Nanobody mutations at the LAMTOR4 interface

The target was Ragulator complex protein LAMTOR4: MTAAALTAGLERIPDQLGYLVISEDGVLASAGELENDEHTAGVIMQMVRTACRFRLSGSSDAPFKRMSVILEDFVYAVTVSGHKVFVVKRHNNQHDPISV

The starting nanobody, numbered sequentially along the chain, was: EVQLVESGGGLVQPGGSLRLSCAASGRTSSINWMAWYRQAPGKGRELVAGILTSGVKIYADSVKGRFTISRDNAKNTLYLQMNSLRPEDTAVYYCAAAQAFLGAPLGSKSGPDLYWGQGTLVTVSS

Modelled complex:
Amino acid sequence: MTAAALTAGLERIPDQLGYLVISEDGVLASAGELENDEHTAGVIMQMVRTACRFRLSGSSDAPFKRMSVILEDFVYAVTVSGHKVFVVKRHNNQHDPISV
Amino acid sequence: EVQLVESGGGLVQPGGSLRLSCAASGRTSSINWMAWYRQAPGKGRELVAGILTSGVKIYADSVKGRFTISRDNAKNTLYLQMNSLRPEDTAVYYCAAAQAFLGAPLGSKSGPDLYWGQGTLVTVSS
């Protein structure tokens, strides 16, 4: 799959500040505020590996998971699909349901 | 040598709320990742929500907007506020923690080892 094919849907997302497409071997594509941001890519990959690490028997590969990484000023929307991790950066609209 | 003890599970009607707690003890000074996972009967264990000591939070899409993770660093206690509960949220909920959750090189194939609690059962029954 080409870089253009990987990014076409990402580039059409409204209000996105940037994106990353990450494989186990490195960053395949980047744009916007995340362009060439290998540090952020590394941190996100470690979070994904930790979050998805535990499996019980019967779980197959090719996982499809969607998660959100919430920071004070922005949010990363993360999708794990096809052995790749897709990250979209957006503003945090200050809707963290509970602060306790 | 980290021990995790969950509490707060129980039976609740759909639309109801529960708050889970996880007390950490032992060598807790280097814990920098704590999370809730869940396992429904016949299914694998899946992430629900996680939190770093920095305050960065992660939510699975299936619970975002309904569940809130938080941590009291002084008490080494992790919380999960679960609102708008649905029958599909029925599972054993496990607390997990990792020491040394640091940014790894992109080529790393594994995350840190996790410590696990014993689990607390949440049943949402209509």

Every structure and binding outcome here came from computation rather than experiment.

The first design made G107A in the nanobody's CDR3, where the glycine had only grazed target E24. Predicted affinity was essentially unchanged. The alanine found no lasting partner, although nanobody L102 now rested against target Q46, so the added methyl group probably had little to do. The mutation was not kept.

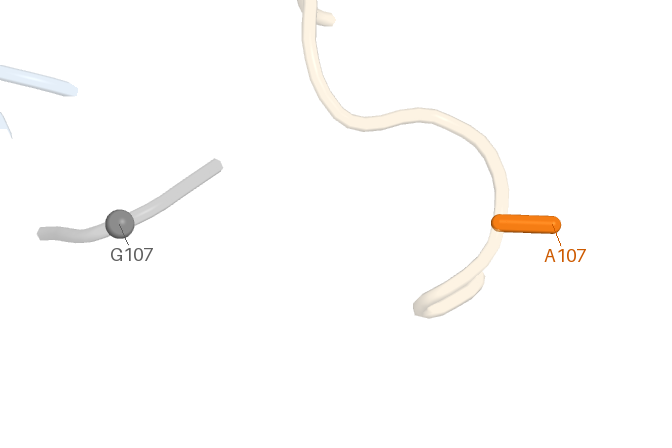
G107A, with the old side chain gray and the new one orange; target residues, blue in the close-ups, are too distant to appear here. These views use one predicted model apiece and draw its polar contacts as dashes; the text counts only contacts that most of the models share.

V56M lengthened a CDR2 valine that lay against target L71. It was predicted to be tolerated, with no gain, and was set aside. Methionine reached target M47 and V69 as well as L71, while nanobody S108 lost its backbone hydrogen bond to target R49. The extra hydrophobic contact apparently brought no net benefit.

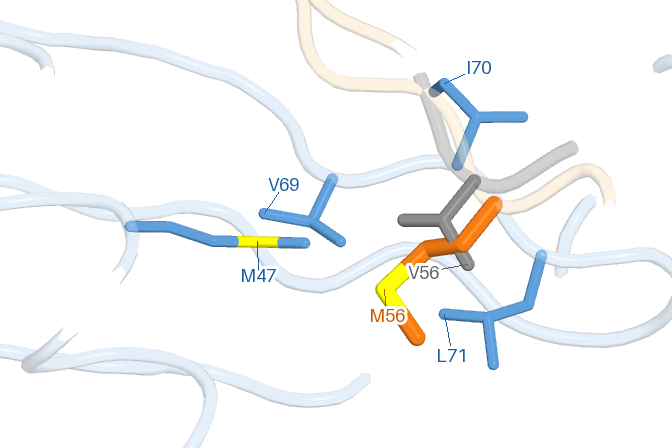
V56M with target M47, V69, I70 and L71.

A104N and L106S came together in CDR3. The alanine's backbone had hydrogen-bonded to target Q46, and the leucine had covered A41, G42 and M45 on the target helix. Predicted binding stayed level with the start. Neither polar replacement held a stable contact, and the bond from nanobody S108 to target R49 disappeared, suggesting that this stretch of loop was not the main anchor.

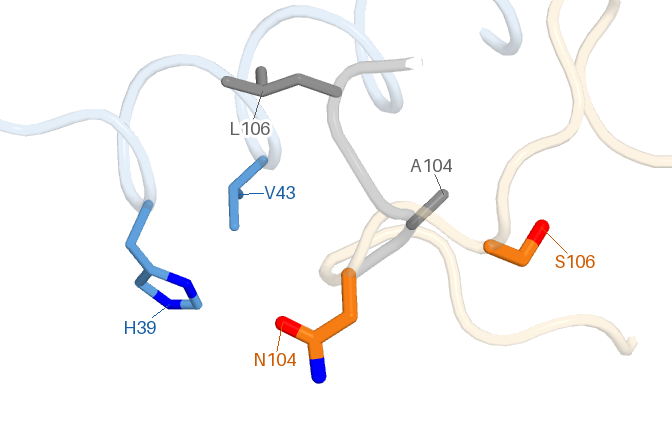
A104N and L106S with target H39 and V43.

The next design paired W33T in CDR1 with V56L in CDR2, replacing residues that touched target T50 and L71, respectively. The result was a large predicted loss. The nanobody could not be placed reliably on the target, so there were no new contacts to interpret. Removing tryptophan's broad ring from the helix was a plausible cause, but neither mutation was tried alone.

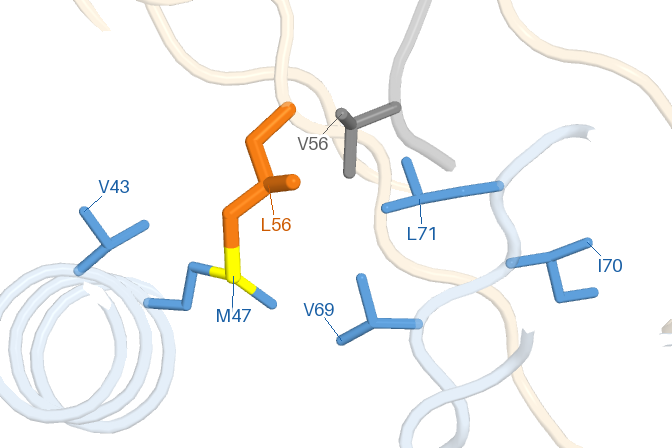
V56L with target V43, M47, V69, I70 and L71.

Y59W and L102F enlarged two side chains of the starting nanobody. Y59 in CDR2 had paired backbone to backbone with target strand residue S68 and leaned on target I70, while L102 in CDR3 only brushed target Q46. Predicted affinity was far lower. No trustworthy binding arrangement emerged. A bulkier ring may have disturbed the strand pairing, though L102F could also have been responsible.

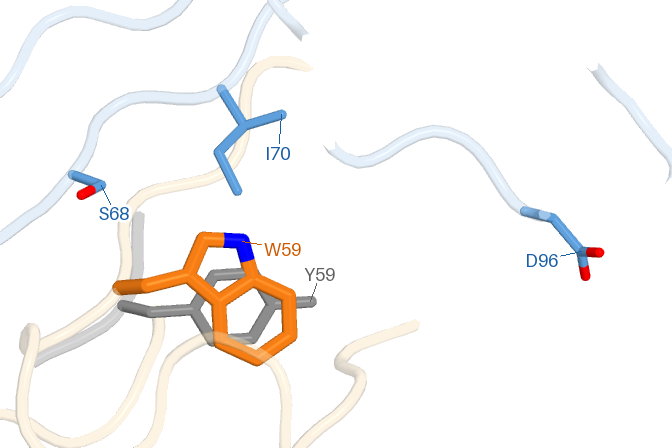
Y59W with target S68, I70 and D96.

G55S changed a CDR2 glycine at the fringe of target I70, and S108D changed the CDR3 serine whose backbone bonded to target R49. Together they were expected to neither help nor hurt. S55 remained peripheral, and D108 made only glancing contact with that arginine. The opposite charges formed no salt bridge, which may explain the lack of benefit.

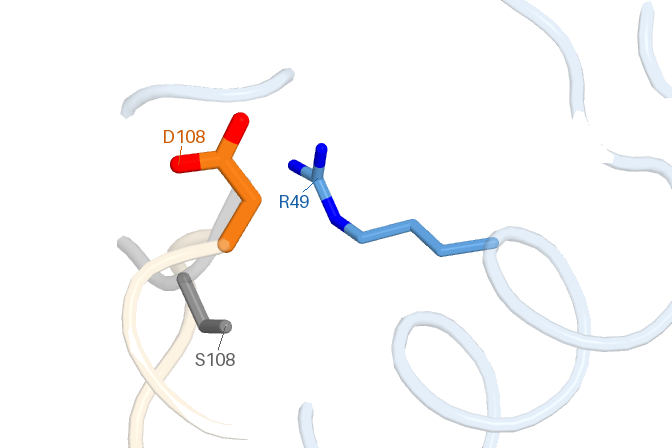
S108D with target R49.

L106V, also made on the starting sequence, shortened the leucine lying over target A41, G42 and M45. The prediction was neutral. Valine kept target A41 and G42 and exchanged M45 for the target strand residues G26 and V27, apparently trading one small patch of packing for a comparable one.

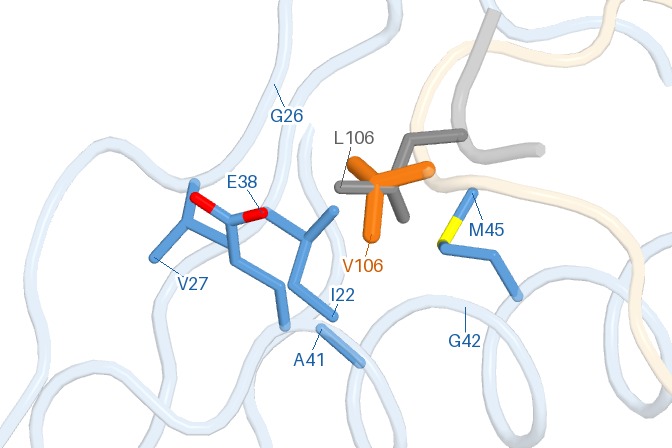
L106V with target I22, G26, V27, A41, G42 and M45.

L106I replaced the same leucine, this time alongside K109R, at a CDR3 lysine that formed a salt bridge with target E24. Predicted affinity hardly moved, and the start remained the best design so far. Isoleucine contacted target G26, A41 and G42 and made a backbone hydrogen bond to target R49. Nanobody R109 lost the salt bridge and merely skimmed target R49, so gains and losses may have cancelled.

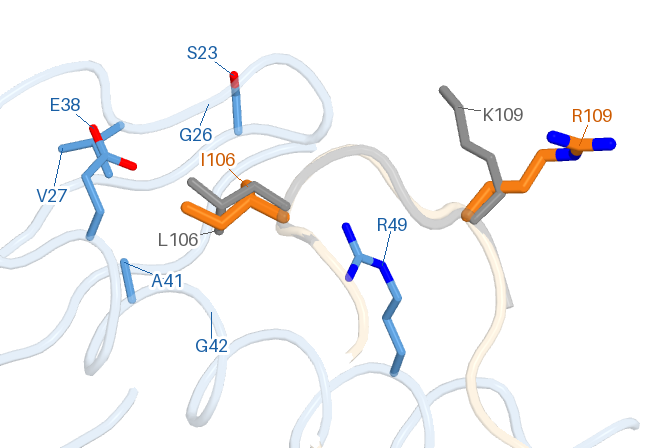
L106I and K109R with target G26, A41, G42 and R49.

F101S and P112Q put polar residues at two CDR3 positions facing the target helix, where phenylalanine had covered Q46, M47 and T50 and proline had sat on T50. The pair was predicted to impair binding and was dropped. S101 had no stable partner, and Q112 only grazed target T50 and R53. Framework Y37 also lost its hold on target T50 and A51, meeting target F54 instead. Disruption around T50 was a likely reason, though the blame could not be divided.

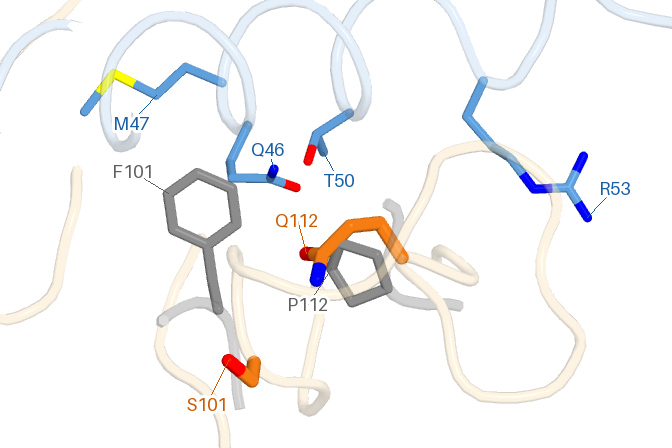
F101S and P112Q with target Q46, M47, T50 and R53.

I58M altered the CDR2 isoleucine nestled between M47 on the target helix and M67 and V69 on the target strand. This was a predicted gain, and it became the best design so far. Methionine touched the same residues, so the contacts alone did not explain the difference. Its flexible, unbranched side chain may have fitted this hydrophobic pocket more comfortably.

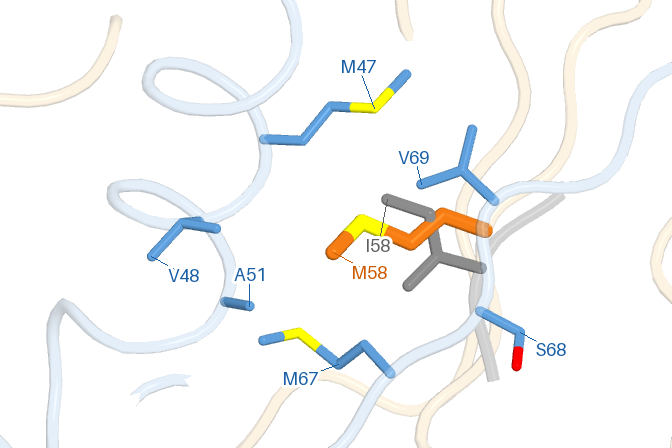
I58M with target M47, V48, A51, M67 and V69.

With M58 in place, P112A replaced a proline that now touched target Q46 and T50 only lightly. Predicted binding was about the same, so proline stayed. The alanine's backbone hydrogen-bonded to target T50, and nanobody L114 also met that threonine. These additions perhaps offset the loss of packing by nanobody W33 on target T50 and by nanobody L52 on target M47.

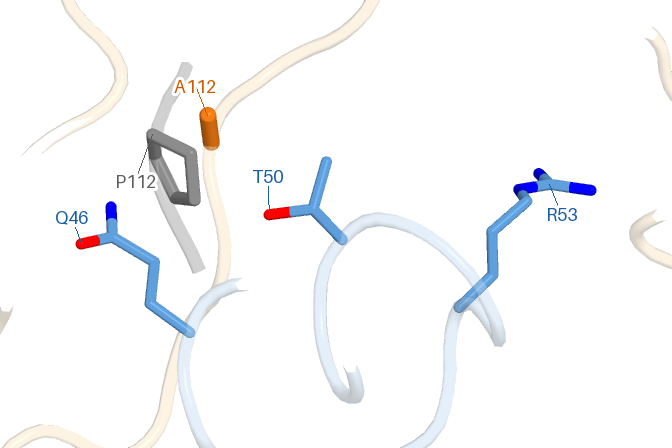
P112A with target Q46, T50 and R53.

F101N was then combined with L106V. In this background the phenylalanine lay on target Q46 and M47, and the leucine on target G26, A41 and M45. Predicted affinity was higher, and both mutations were carried forward. N101 scarcely reached target Q46, while V106 kept target G26 and A41 and added a backbone hydrogen bond to target R49. Nanobody A104 settled against target Q46, and framework Y37 lost its bond to target T50. Since L106V alone had been neutral before M58 arrived, the gain may have depended on how the mutations jointly seated the loop.

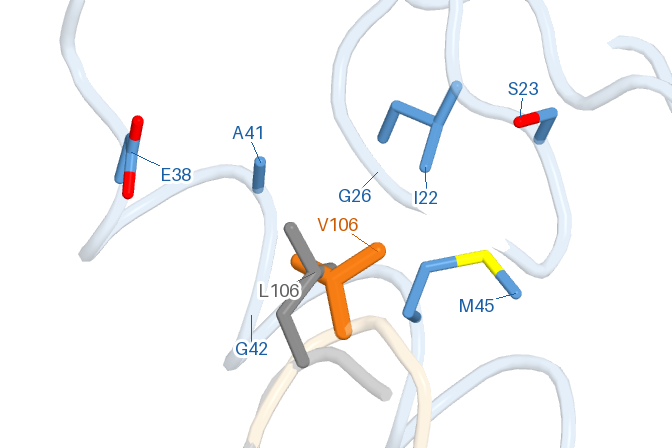
L106V with target I22, S23, G26, A41 and M45.

L102Y put an aromatic ring where leucine had loosely bordered G42, V43, Q46 and M47 of the target helix. It was predicted to be damaging and was not kept. Yet tyrosine pressed against target Q46 and M47, nanobody Y37 regained its bond to target T50, and nanobody V106 reached target G42. These contacts did not explain the loss, though crowding or partial burial of the hydroxyl was possible.

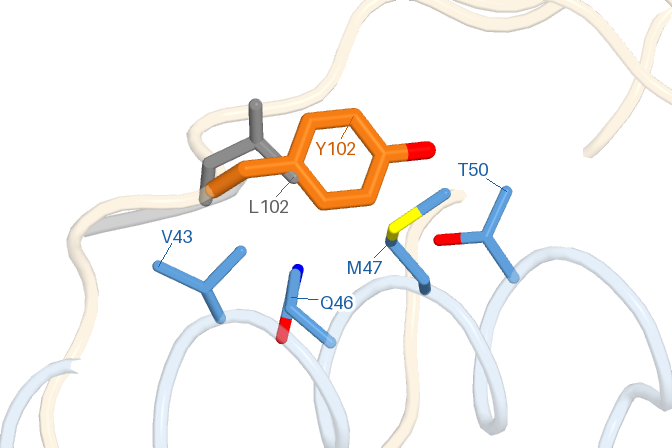
L102Y with target V43, Q46, M47 and T50.

Y59P and S110N changed the tyrosine that paired with target S68 and rested on I70, plus a CDR3 serine at the edge of target Q46 and R49. This design was expected to hurt binding and was discarded. Proline retained a backbone bond to target S68 and lay against S68 and I70, while N110 grazed target Q46. Framework D61 lost contact with target M67, although nanobody M58 gained target V48 and Y37 bonded again to target T50. Proline is rigid and lacks a backbone NH, so it may have strained the strand pairing, but its effect was not isolated.

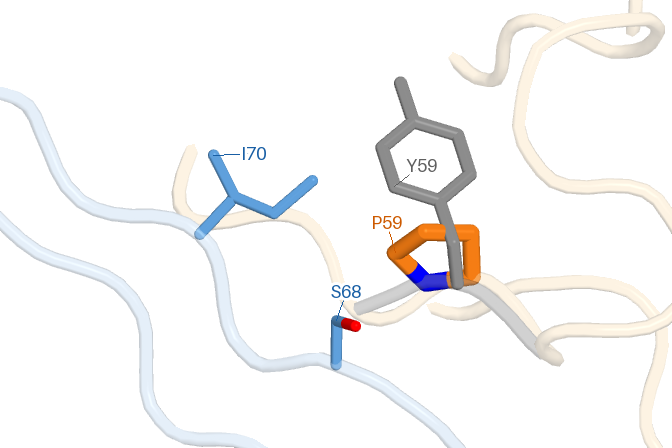
Y59P with target S68 and I70.

V56T and P112S introduced hydroxyl groups where valine now touched target M47 and proline touched target T50. Predicted affinity was lower than for the best design so far. Threonine kept its neighbor, but serine had no persistent contact, and nanobody V106 lost its bond to target R49. New contacts from nanobody Y37, L102 and W116 to target T50, Q46 and R53, respectively, evidently did not compensate. One or both sites may have preferred a nonpolar side chain.

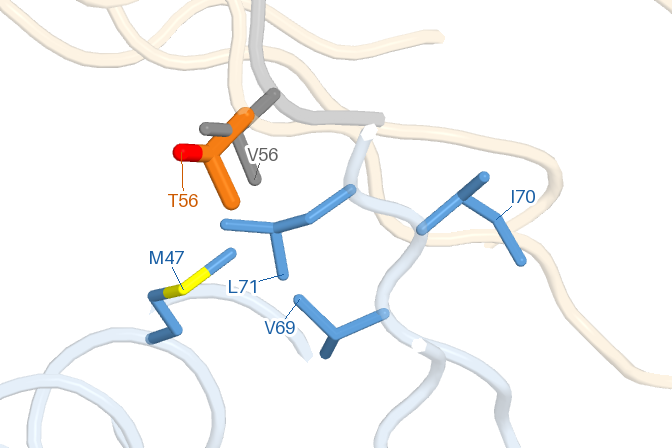
V56T with target M47, V69, I70 and L71.

A100L enlarged a CDR3 alanine that sat against target T50. It was predicted to improve binding and joined the retained mutations. Leucine itself only brushed target M47 and T50, but its neighbors shifted. Nanobody W33 gained packing on target M47, nanobody Y37 hydrogen-bonded to both the backbone and side chain of target T50, and both let go of target A51. The benefit was therefore probably indirect, through a better seating of the helix.

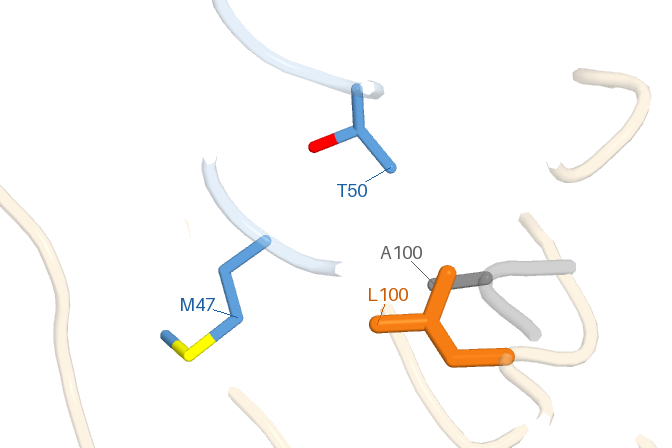
A100L with target M47 and T50.

On that background, K109R replaced a lysine that lay along target E24 and formed a salt bridge with target D25. No real change in affinity was predicted, and lysine stayed. Arginine preserved the salt bridge, suggesting that either positive side chain suited this acidic loop.

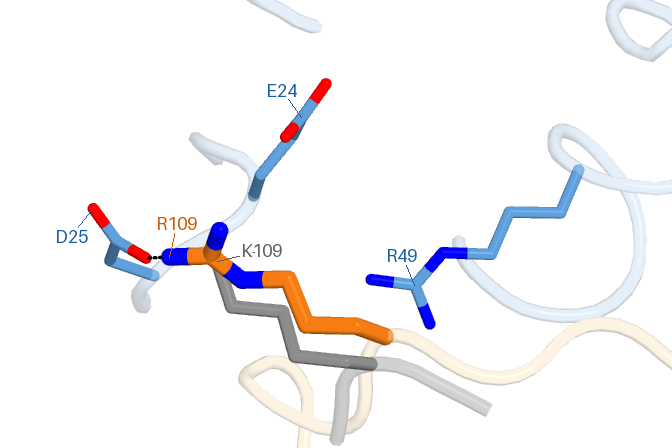
K109R with target E24, D25 and R49.

M58Y exchanged the methionine lodged among target M47, M67 and V69 for tyrosine. It was predicted to impair binding severely, so methionine was retained. Tyrosine held only target M67, and framework D61 lost its hydrogen bond to the backbone of target S68. The rigid, polar-tipped ring was probably too bulky for the pocket and unsettled the neighboring strand contacts.

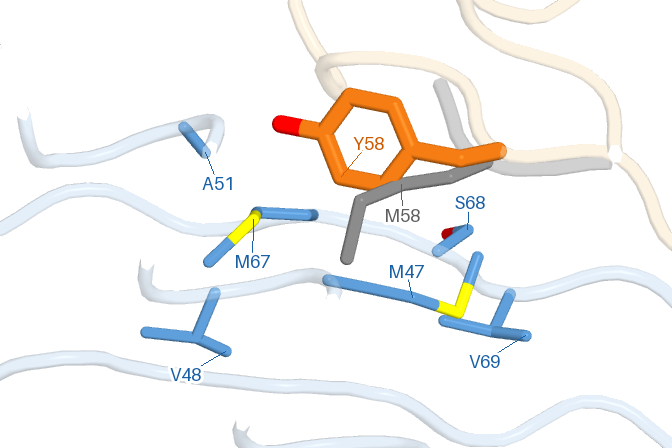
M58Y with target M47, M67, S68 and V69.

N101S shortened an asparagine that had only marginal contact with target Q46. It was predicted to be tolerated, without displacing the best design so far. Serine touched the same glutamine just as lightly, so this side chain seemed to contribute little directly.

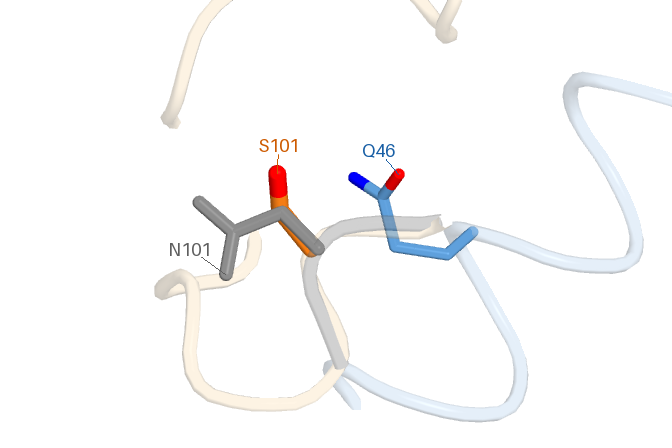
N101S with target Q46.

The best design overall carried I58M, A100L, F101N and L106V, with a confidently modelled interface and far higher predicted affinity than the start: EVQLVESGGGLVQPGGSLRLSCAASGRTSSINWMAWYRQAPGKGRELVAGILTSGVKMYADSVKGRFTISRDNAKNTLYLQMNSLRPEDTAVYYCAAAQLNLGAPVGSKSGPDLYWGQGTLVTVSS

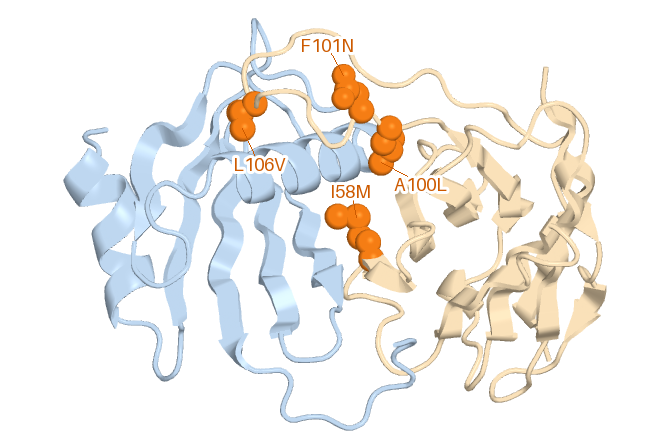
The final complex, with the target pale blue, the nanobody pale orange and the side chains that differ from the start as orange spheres.

Taken together, the predictions favored a binder that paired its backbone with the target strand, through nanobody K57, Y59 and D61 opposite target I70, S68 and R66. Beside that pairing, nanobody position 58 needed a flexible hydrophobic side chain for target M47, M67 and V69, with methionine ahead of isoleucine and tyrosine far behind. Around target T50, they favored the nanobody's aromatic W33 and hydrogen-bonding Y37, supported by leucine at 100 and proline or alanine at 112. Elsewhere in CDR3, a small polar residue at 101 together with valine at 106 was predicted to be advantageous, and either lysine or arginine at 109 suited the target's acidic loop.

The clearest things to avoid were tyrosines at nanobody positions 58 and 102. Replacing W33 or Y59, or putting a polar residue at 112, also accompanied predicted losses, although each was tried only alongside another mutation.